User: The target is the bacterial UPF0250 protein NE1487, and the binder is a nanobody.

Target sequence: MTEESLIEYPCDFPIKIMGKSQQGFTQSVLSIVKTYAPDFDDTTLEVRSSRNGAYLSLTCTIQATSRTQLDSLYQALHDHPMVTMLL

Starting nanobody: QVQLVESGGGLVQAGGSLRLSCAASGFDFILRAAAWFRRAPGKEREFVAAIKSKSGKTFYTDSVKGRFTISRDHAKNTVSLQMNSLRPEDTAVYYCAALVTRRGTFHFEPYWGQGTRVTVSA

In silico complex, binder last:
Amino acid sequence: MTEESLIEYPCDFPIKIMGKSQQGFTQSVLSIVKTYAPDFDDTTLEVRSSRNGAYLSLTCTIQATSRTQLDSLYQALHDHPMVTMLL
Amino acid sequence: QVQLVESGGGLVQAGGSLRLSCAASGFDFILRAAAWFRRAPGKEREFVAAIKSKSGKTFYTDSVKGRFTISRDHAKNTVSLQMNSLRPEDTAVYYCAALVTRRGTFHFEPYWGQGTRVTVSA
Repeated sequence: MTEESLIEYPCDFPIKIMGKSQQGFTQSVLSIVKTYAPDFDDTTLEVRSSRNGAYLSLTCTIQATSRTQLDSLYQALHDHPMVTMLL
Repeated sequence: QVQLVESGGGLVQAGGSLRLSCAASGFDFILRAAAWFRRAPGKEREFVAAIKSKSGKTFYTDSVKGRFTISRDHAKNTVSLQMNSLRPEDTAVYYCAALVTRRGTFHFEPYWGQGTRVTVSA
């Protein structure tokens, strides 16, 4: 509570989503993000690949409107089989 | 608040082994996922391995498959990285990362450790 409870909503909140570079990974992540943050602008998506291209790190900066929204989004991403880690 | 402390780093000759440990401590938390990253001198931090607590599913970057094993001790809230057949290119500071929730809530929180140094000599 005290350590994280200082987030004031709404705010821009960056989420890093890591997964294997495979067909459908980015599309699945964006679909989930837009479910919980329908205003997300795809053109702001940041993509970084590993040196050999096997893994992707996607940064989605959403307009977070509540703790419930963030928690639901994290849960949905965490449960997705293509998602390796969230940061 | 959760704290992550890495240990087990050191100097080892090529072909040798090390076991890194990451101890997670704090109040009433559940470890949902953990990962190891590393940063070699002059390079960006890169993904090494991850484990999801619920499914037990593991993930490895290609360069460490077959040599490194990530595991979790449910009783001690520790995550380990067994590193075998070490090579000079594995030299880096290794960082533990964890995704946690508090017991009884859905408050997902990512945390990082401060790192442990691994040096692999030729």

Where does the nanobody sit?

Model: It covers a target helix that includes R67, D71, Y74, Q75 and H78, along with neighbouring strands that carry M18, R48, Y55 and the end of the chain, T84 to L87. Numbering runs sequentially along each chain and follows no antibody scheme. All structures and binding outcomes here are computed, with nothing measured.

User: Each swap is made in the nanobody and compared with the working design, the best so far. A97, in CDR3, only grazes target M85 and L87. What does A97Y do to affinity?

Model: It raises predicted affinity, and this candidate becomes the working design. The tyrosine rests against target M85 and L87 and hydrogen bonds to the backbone of target L86. Some nearby packing is lost, including that of binder A35 on target M85, but the ring probably makes up for it by filling space that alanine leaves open.

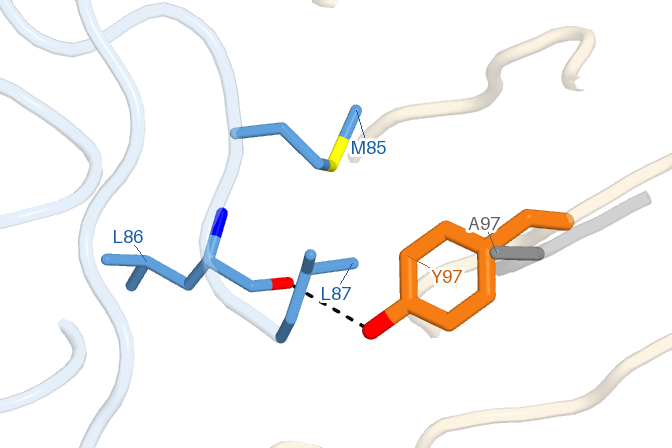
A97Y beside target M85, L86 and L87, with the old side chain in gray, the new one in orange and target residues in blue. Only one of the repeated predictions is pictured each time, with dashes for its possible hydrogen bonds; the discussion ignores those that don't recur across predictions.

User: Y97E replaces that tyrosine, with its packing and backbone bond, by glutamate. Does it hurt or help?

Model: It hurts predicted binding. Glutamate still meets target M85 but loses target L87 and the bond to L86. A charged group is probably a poor partner for these nonpolar side chains.

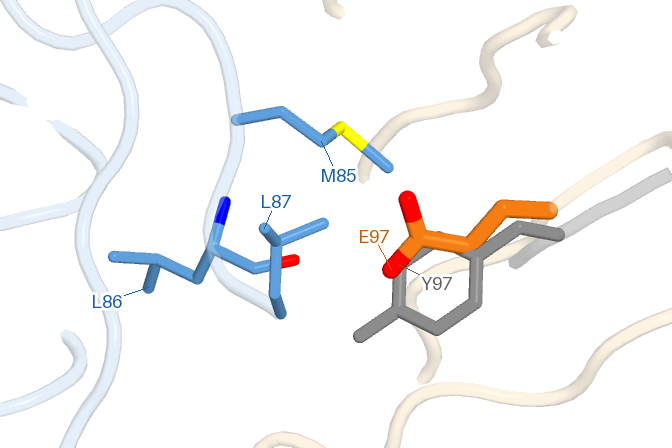
Y97E with target M85, L86 and L87.

User: A33, in CDR1, lies against target M85. Is binding up, down or flat with A33M?

Model: Down, in the prediction. Methionine reaches target H78 as well as M85, while binder K52 stops packing against that histidine. The longer side chain may be intruding on space its neighbour uses.

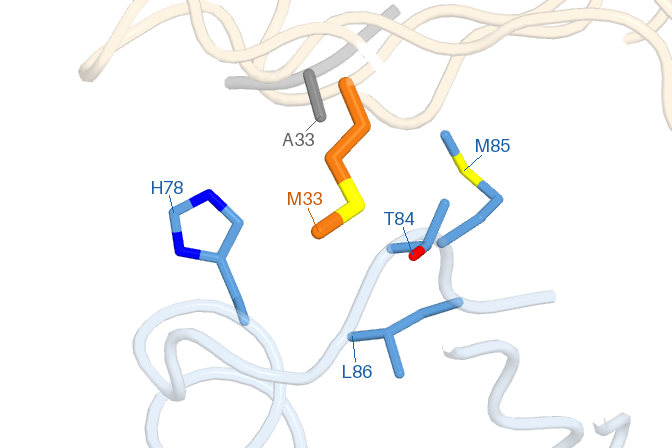
A33M with target H78, T84, M85 and L86.

User: Y97 covers target M85 and L87 and bonds to L86. Is Y97L a tighter or looser binder than the working design?

Model: Much looser, as modelled. Leucine keeps contact with target M85 and L87 but cannot form the hydrogen bond. Nonpolar contact alone seems a poor substitute for tyrosine's ring and hydroxyl.

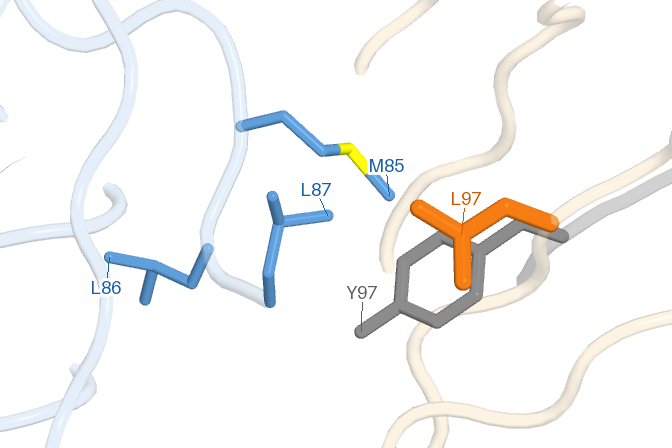
Y97L with target M85, L86 and L87.

User: A35, in CDR1, now only brushes target M85. Tell me what A35K does to affinity.

Model: It lowers predicted affinity sharply. No reliable pose emerges, so the new contacts are unknown. A long, charged side chain may have neither room nor a partner here.

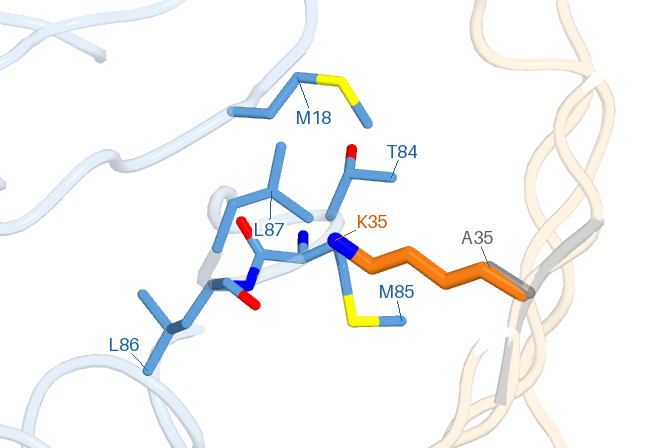
A35K laid onto the earlier design's pose, with target M18 and T84 to L87.

User: Its neighbour A34 also has only marginal contact with target M85. Does A34V help or hurt?

Model: It is predicted to hurt badly. Valine makes no consistent contact with the target, and the contacts do not explain the loss. The extra bulk could disturb the nanobody's own packing.

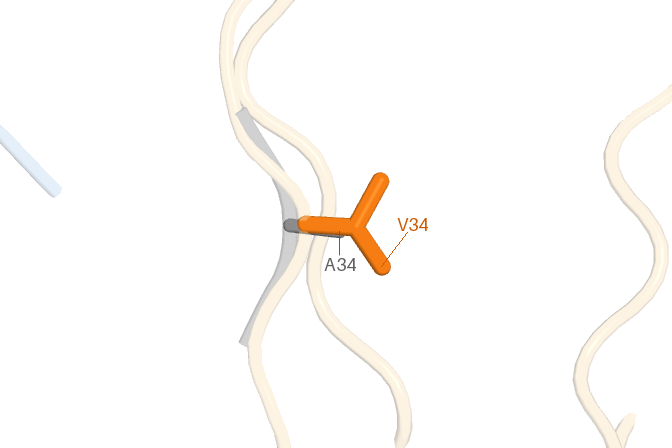
A34V, with the old binder laid onto the new pose and no target residue near enough to draw.

User: Back at A35, on the fringe of target M85, does A35M send binding up, down or leave it flat?

Model: Far down, by the prediction, and the complex has no dependable pose. Methionine is uncharged, so size is a likelier problem than charge alone.

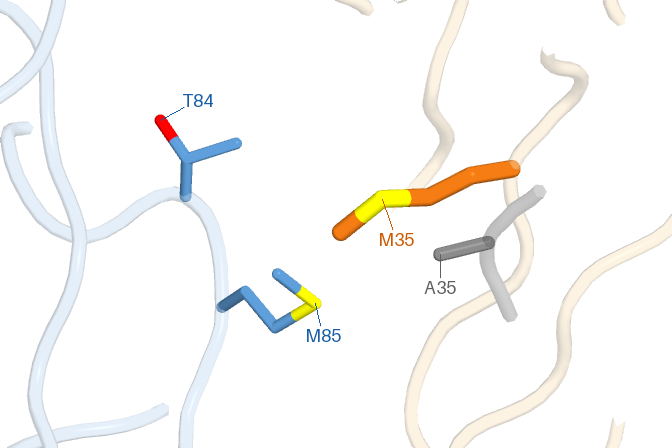
A35M with target T84 and M85.

User: K57, in CDR2, just skims target P81. Is K57P tighter or looser?

Model: It is expected to be looser. Proline has no lasting contact with the target, and the interface offers no clear explanation. Its rigid backbone may alter the shape of the loop.

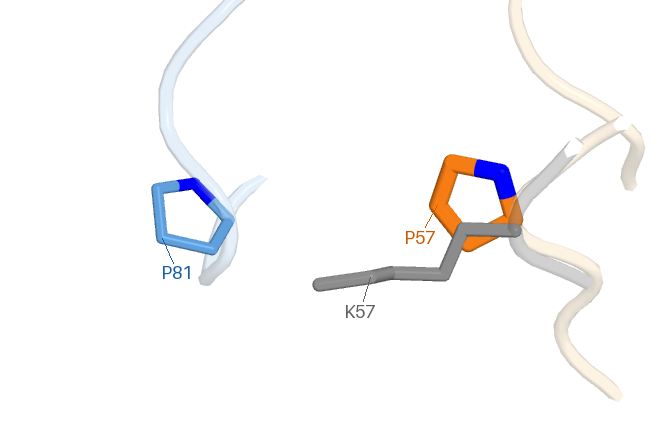
K57P with target P81.

User: F108, in CDR3, sits against Y74, Q75 and H78 on the target helix. What does F108S do to affinity?

Model: It greatly lowers computed affinity and leaves the binder's placement uncertain. Serine is probably too small and polar to cover the helix surface as the ring does.

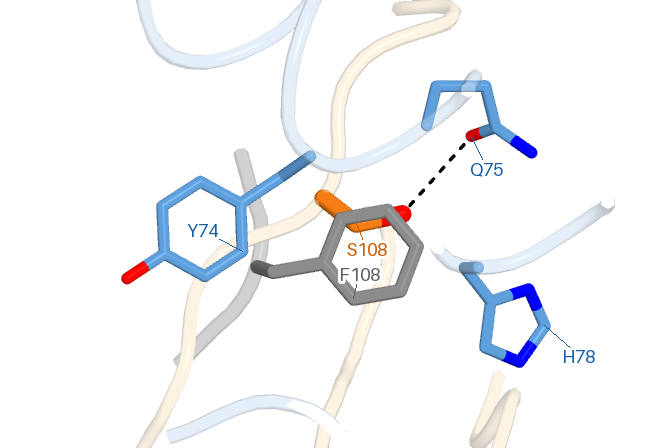
F108S with target Y74, Q75 and H78.

User: A35V puts a short, branched side chain where alanine grazes target M85. Does that hurt or help?

Model: It hurts severely in the prediction, again without a trustworthy pose. Lysine, methionine and valine all fare badly, which suggests that with Y97 present there is little room for more than alanine.

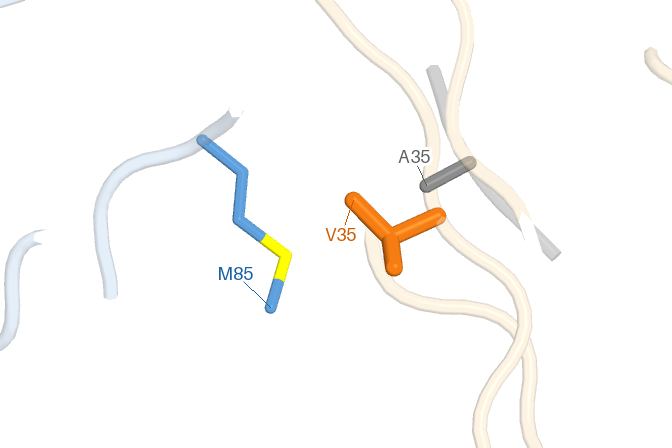
A35V with target M85.

User: H107, in CDR3, touches target E4 and R67 and hydrogen bonds to target D71. Up, down or flat for H107Y?

Model: Predicted binding goes down. Tyrosine stays against target R67 and has a backbone hydrogen bond to D71, but the contact with target E4 disappears. The smaller histidine may fit better among these charged residues.

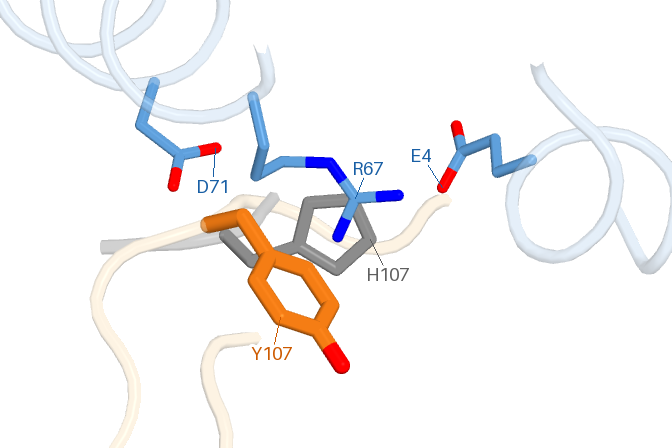
H107Y with target E4, R67 and D71.

User: Next door, F106 leans on target D71. Is F106G tighter or looser than the working design?

Model: Neither; predicted affinity is about the same, and F106 stays. Glycine hardly reaches target D71, but binder F108 gains a backbone hydrogen bond to that residue, and binder D62 bonds to target N52. Either the ring contributes little or these adjustments offset its removal.

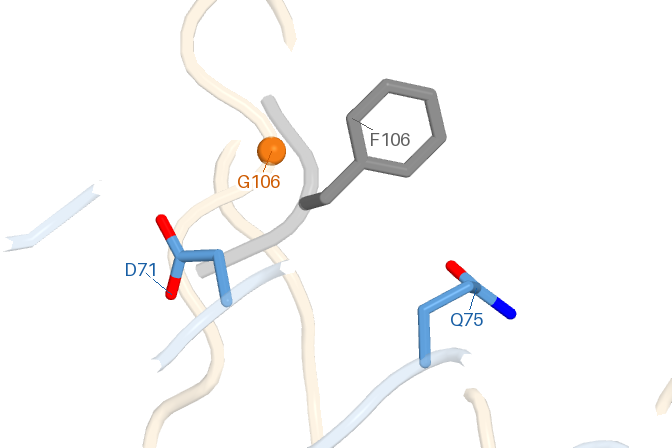
F106G with target D71 and Q75.

User: A33 still rests on target M85. Tell me what A33F does to affinity.

Model: It lowers modelled affinity a great deal. The ring touches target H78, T84, M85 and L86, yet binder K52 loses its packing on target H78, as it does with A33M. Both results suggest that crowding here costs more than the added contact returns.

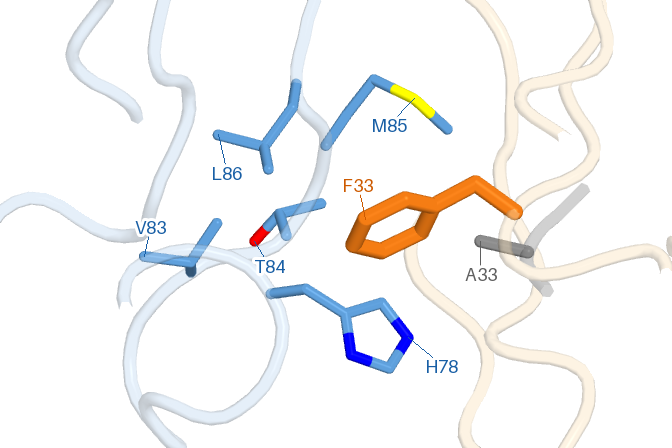
A33F with target H78 and V83 to L86.

User: F108W changes the ring that lies on target Y74, Q75 and H78. Does it hurt or help?

Model: It helps predicted binding, so the working design is now A97Y+F108W. Tryptophan keeps those contacts, extends to target D71 and makes a backbone hydrogen bond to it. The broader ring probably covers the helix more fully.

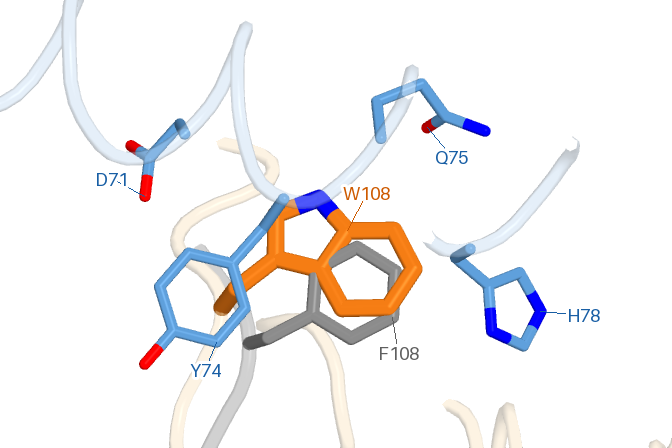
F108W with target D71, Y74, Q75 and H78.

User: R32, in CDR1, makes glancing contact with target H78. Is R32Y up, down or flat?

Model: Steeply down, as computed. Tyrosine only skirts target Q75 and H78, and binder W108 loses its backbone bond to target D71. The arginine may help position CDR3, though that is an inference.

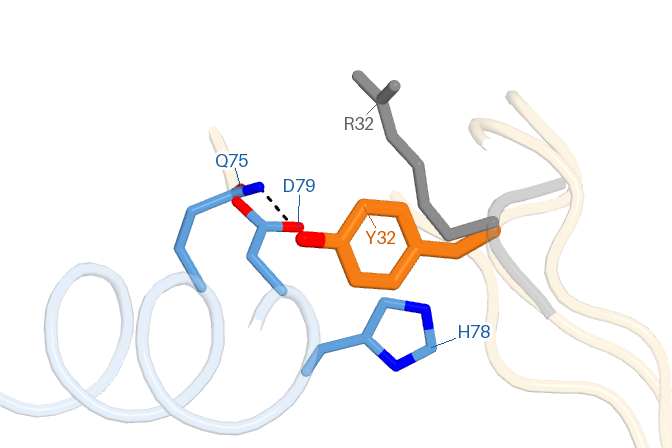
R32Y with target Q75, H78 and D79.

User: W108 spans target D71, Y74, Q75 and H78. Is W108H tighter or looser?

Model: Far looser, in the prediction. Histidine retains only the contact with target Y74, and the backbone bond is gone. A small, polar ring appears unable to bridge these turns of the helix.

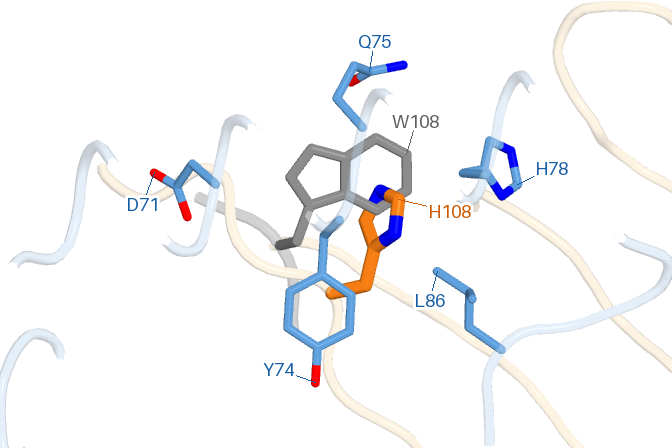
W108H with target D71, Y74, Q75, H78 and L86.

User: W108K puts lysine on that same stretch of the target, from D71 to H78. What does it do to affinity?

Model: It cuts predicted affinity heavily, and no pose is reliable enough to show contacts. Although lysine could in principle pair with target D71, the series suggests that a broad aromatic face matters more.

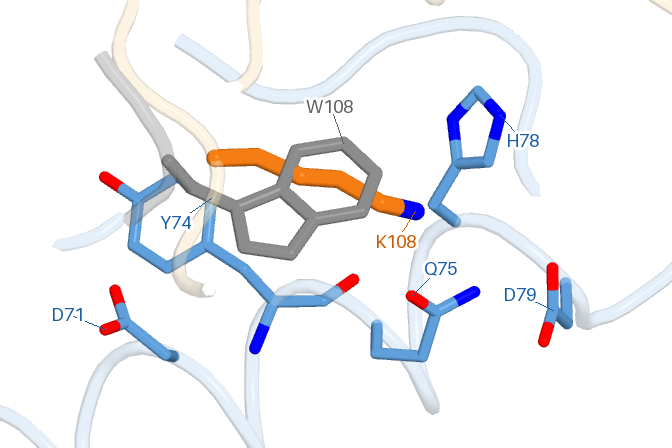
W108K laid onto the earlier design's pose, with target D71, Y74, Q75, H78 and D79.

User: K52, in CDR2, lies against target H78 and hydrogen bonds to the backbone of target H78 and V83. Does K52V help or hurt?

Model: It hurts modelled binding greatly, and the pose shifts. Valine touches target M85 and makes none of those bonds. Binder E44 loses its salt bridge to target R48, and binder F47 leaves target Y55 while picking up K16 and L87. Lysine's amino group probably fixes the orientation by holding backbone carbonyls near the end of the helix.

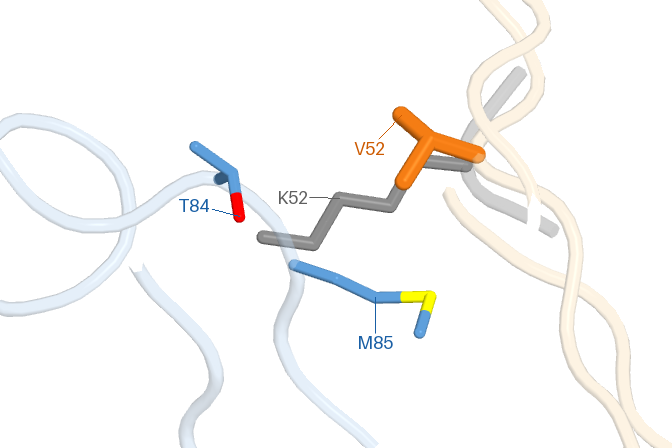
K52V with target T84 and M85, the old binder laid onto the new pose.

User: Y97 still contacts target M85 and L87 and bonds to L86. With W108 now present, is Y97L tighter or looser?

Model: Looser by prediction, though the drop is less severe than before. Leucine touches target M85 and L87, and binder A35, P110 and W112 gain packing on that strand, but the bond to target L86 is missing. Every replacement of Y97 loses that bond, which points to its value without separating it from the ring's.

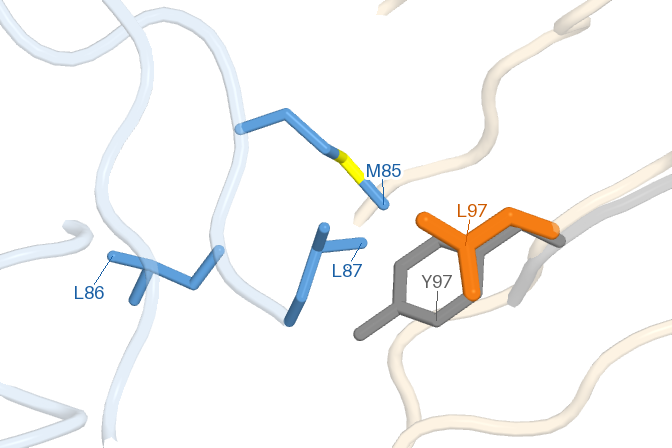
Y97L in the W108 background, with target M85, L86 and L87.

User: Which candidate is best overall?

Model: A97Y+F108W. It is predicted to bind far better than the starting nanobody, with moderate confidence in the modelled interface.

Its sequence: QVQLVESGGGLVQAGGSLRLSCAASGFDFILRAAAWFRRAPGKEREFVAAIKSKSGKTFYTDSVKGRFTISRDHAKNTVSLQMNSLRPEDTAVYYCYALVTRRGTFHWEPYWGQGTRVTVSA

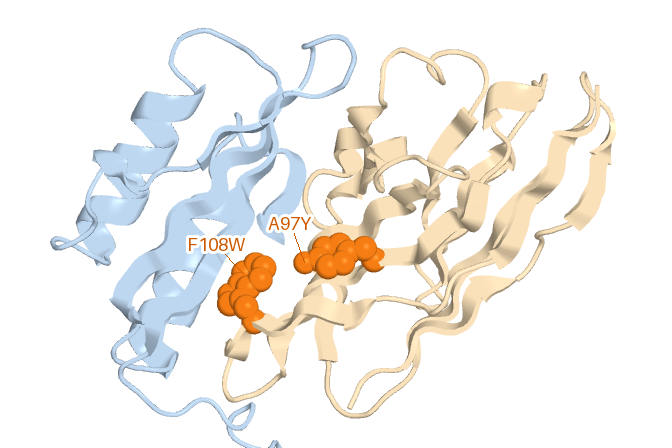
The whole final complex, with the target in pale blue, the binder in pale orange and the side chains of A97Y+F108W as orange spheres.

User: What does this target want from a binder?

Model: The predictions favor aromatic side chains on both parts of the site. At binder position 97, tyrosine covers target M85 and L87 and bonds to the backbone between them. At 108, tryptophan spreads along the target helix from D71 to H78. Binder K52 adds a long hydrogen bond donor that reaches the backbone of target H78 and V83.

Around these, binder F37, F47 and F59 lie on the target's strands, and binder E44 pairs with target R48, though no swap tests their importance. The predictions also favor keeping binder R32, K57 and H107 over the one alternative tried for each, while position 106 tolerates losing its ring.

They argue against enlarging the binder's alanines at 33, 34 and 35, placing small or charged side chains at 108, and giving up the hydrogen bonding side chains at 52 and 97. Added bulk is favored where it appears to fill open space without crowding a neighbour.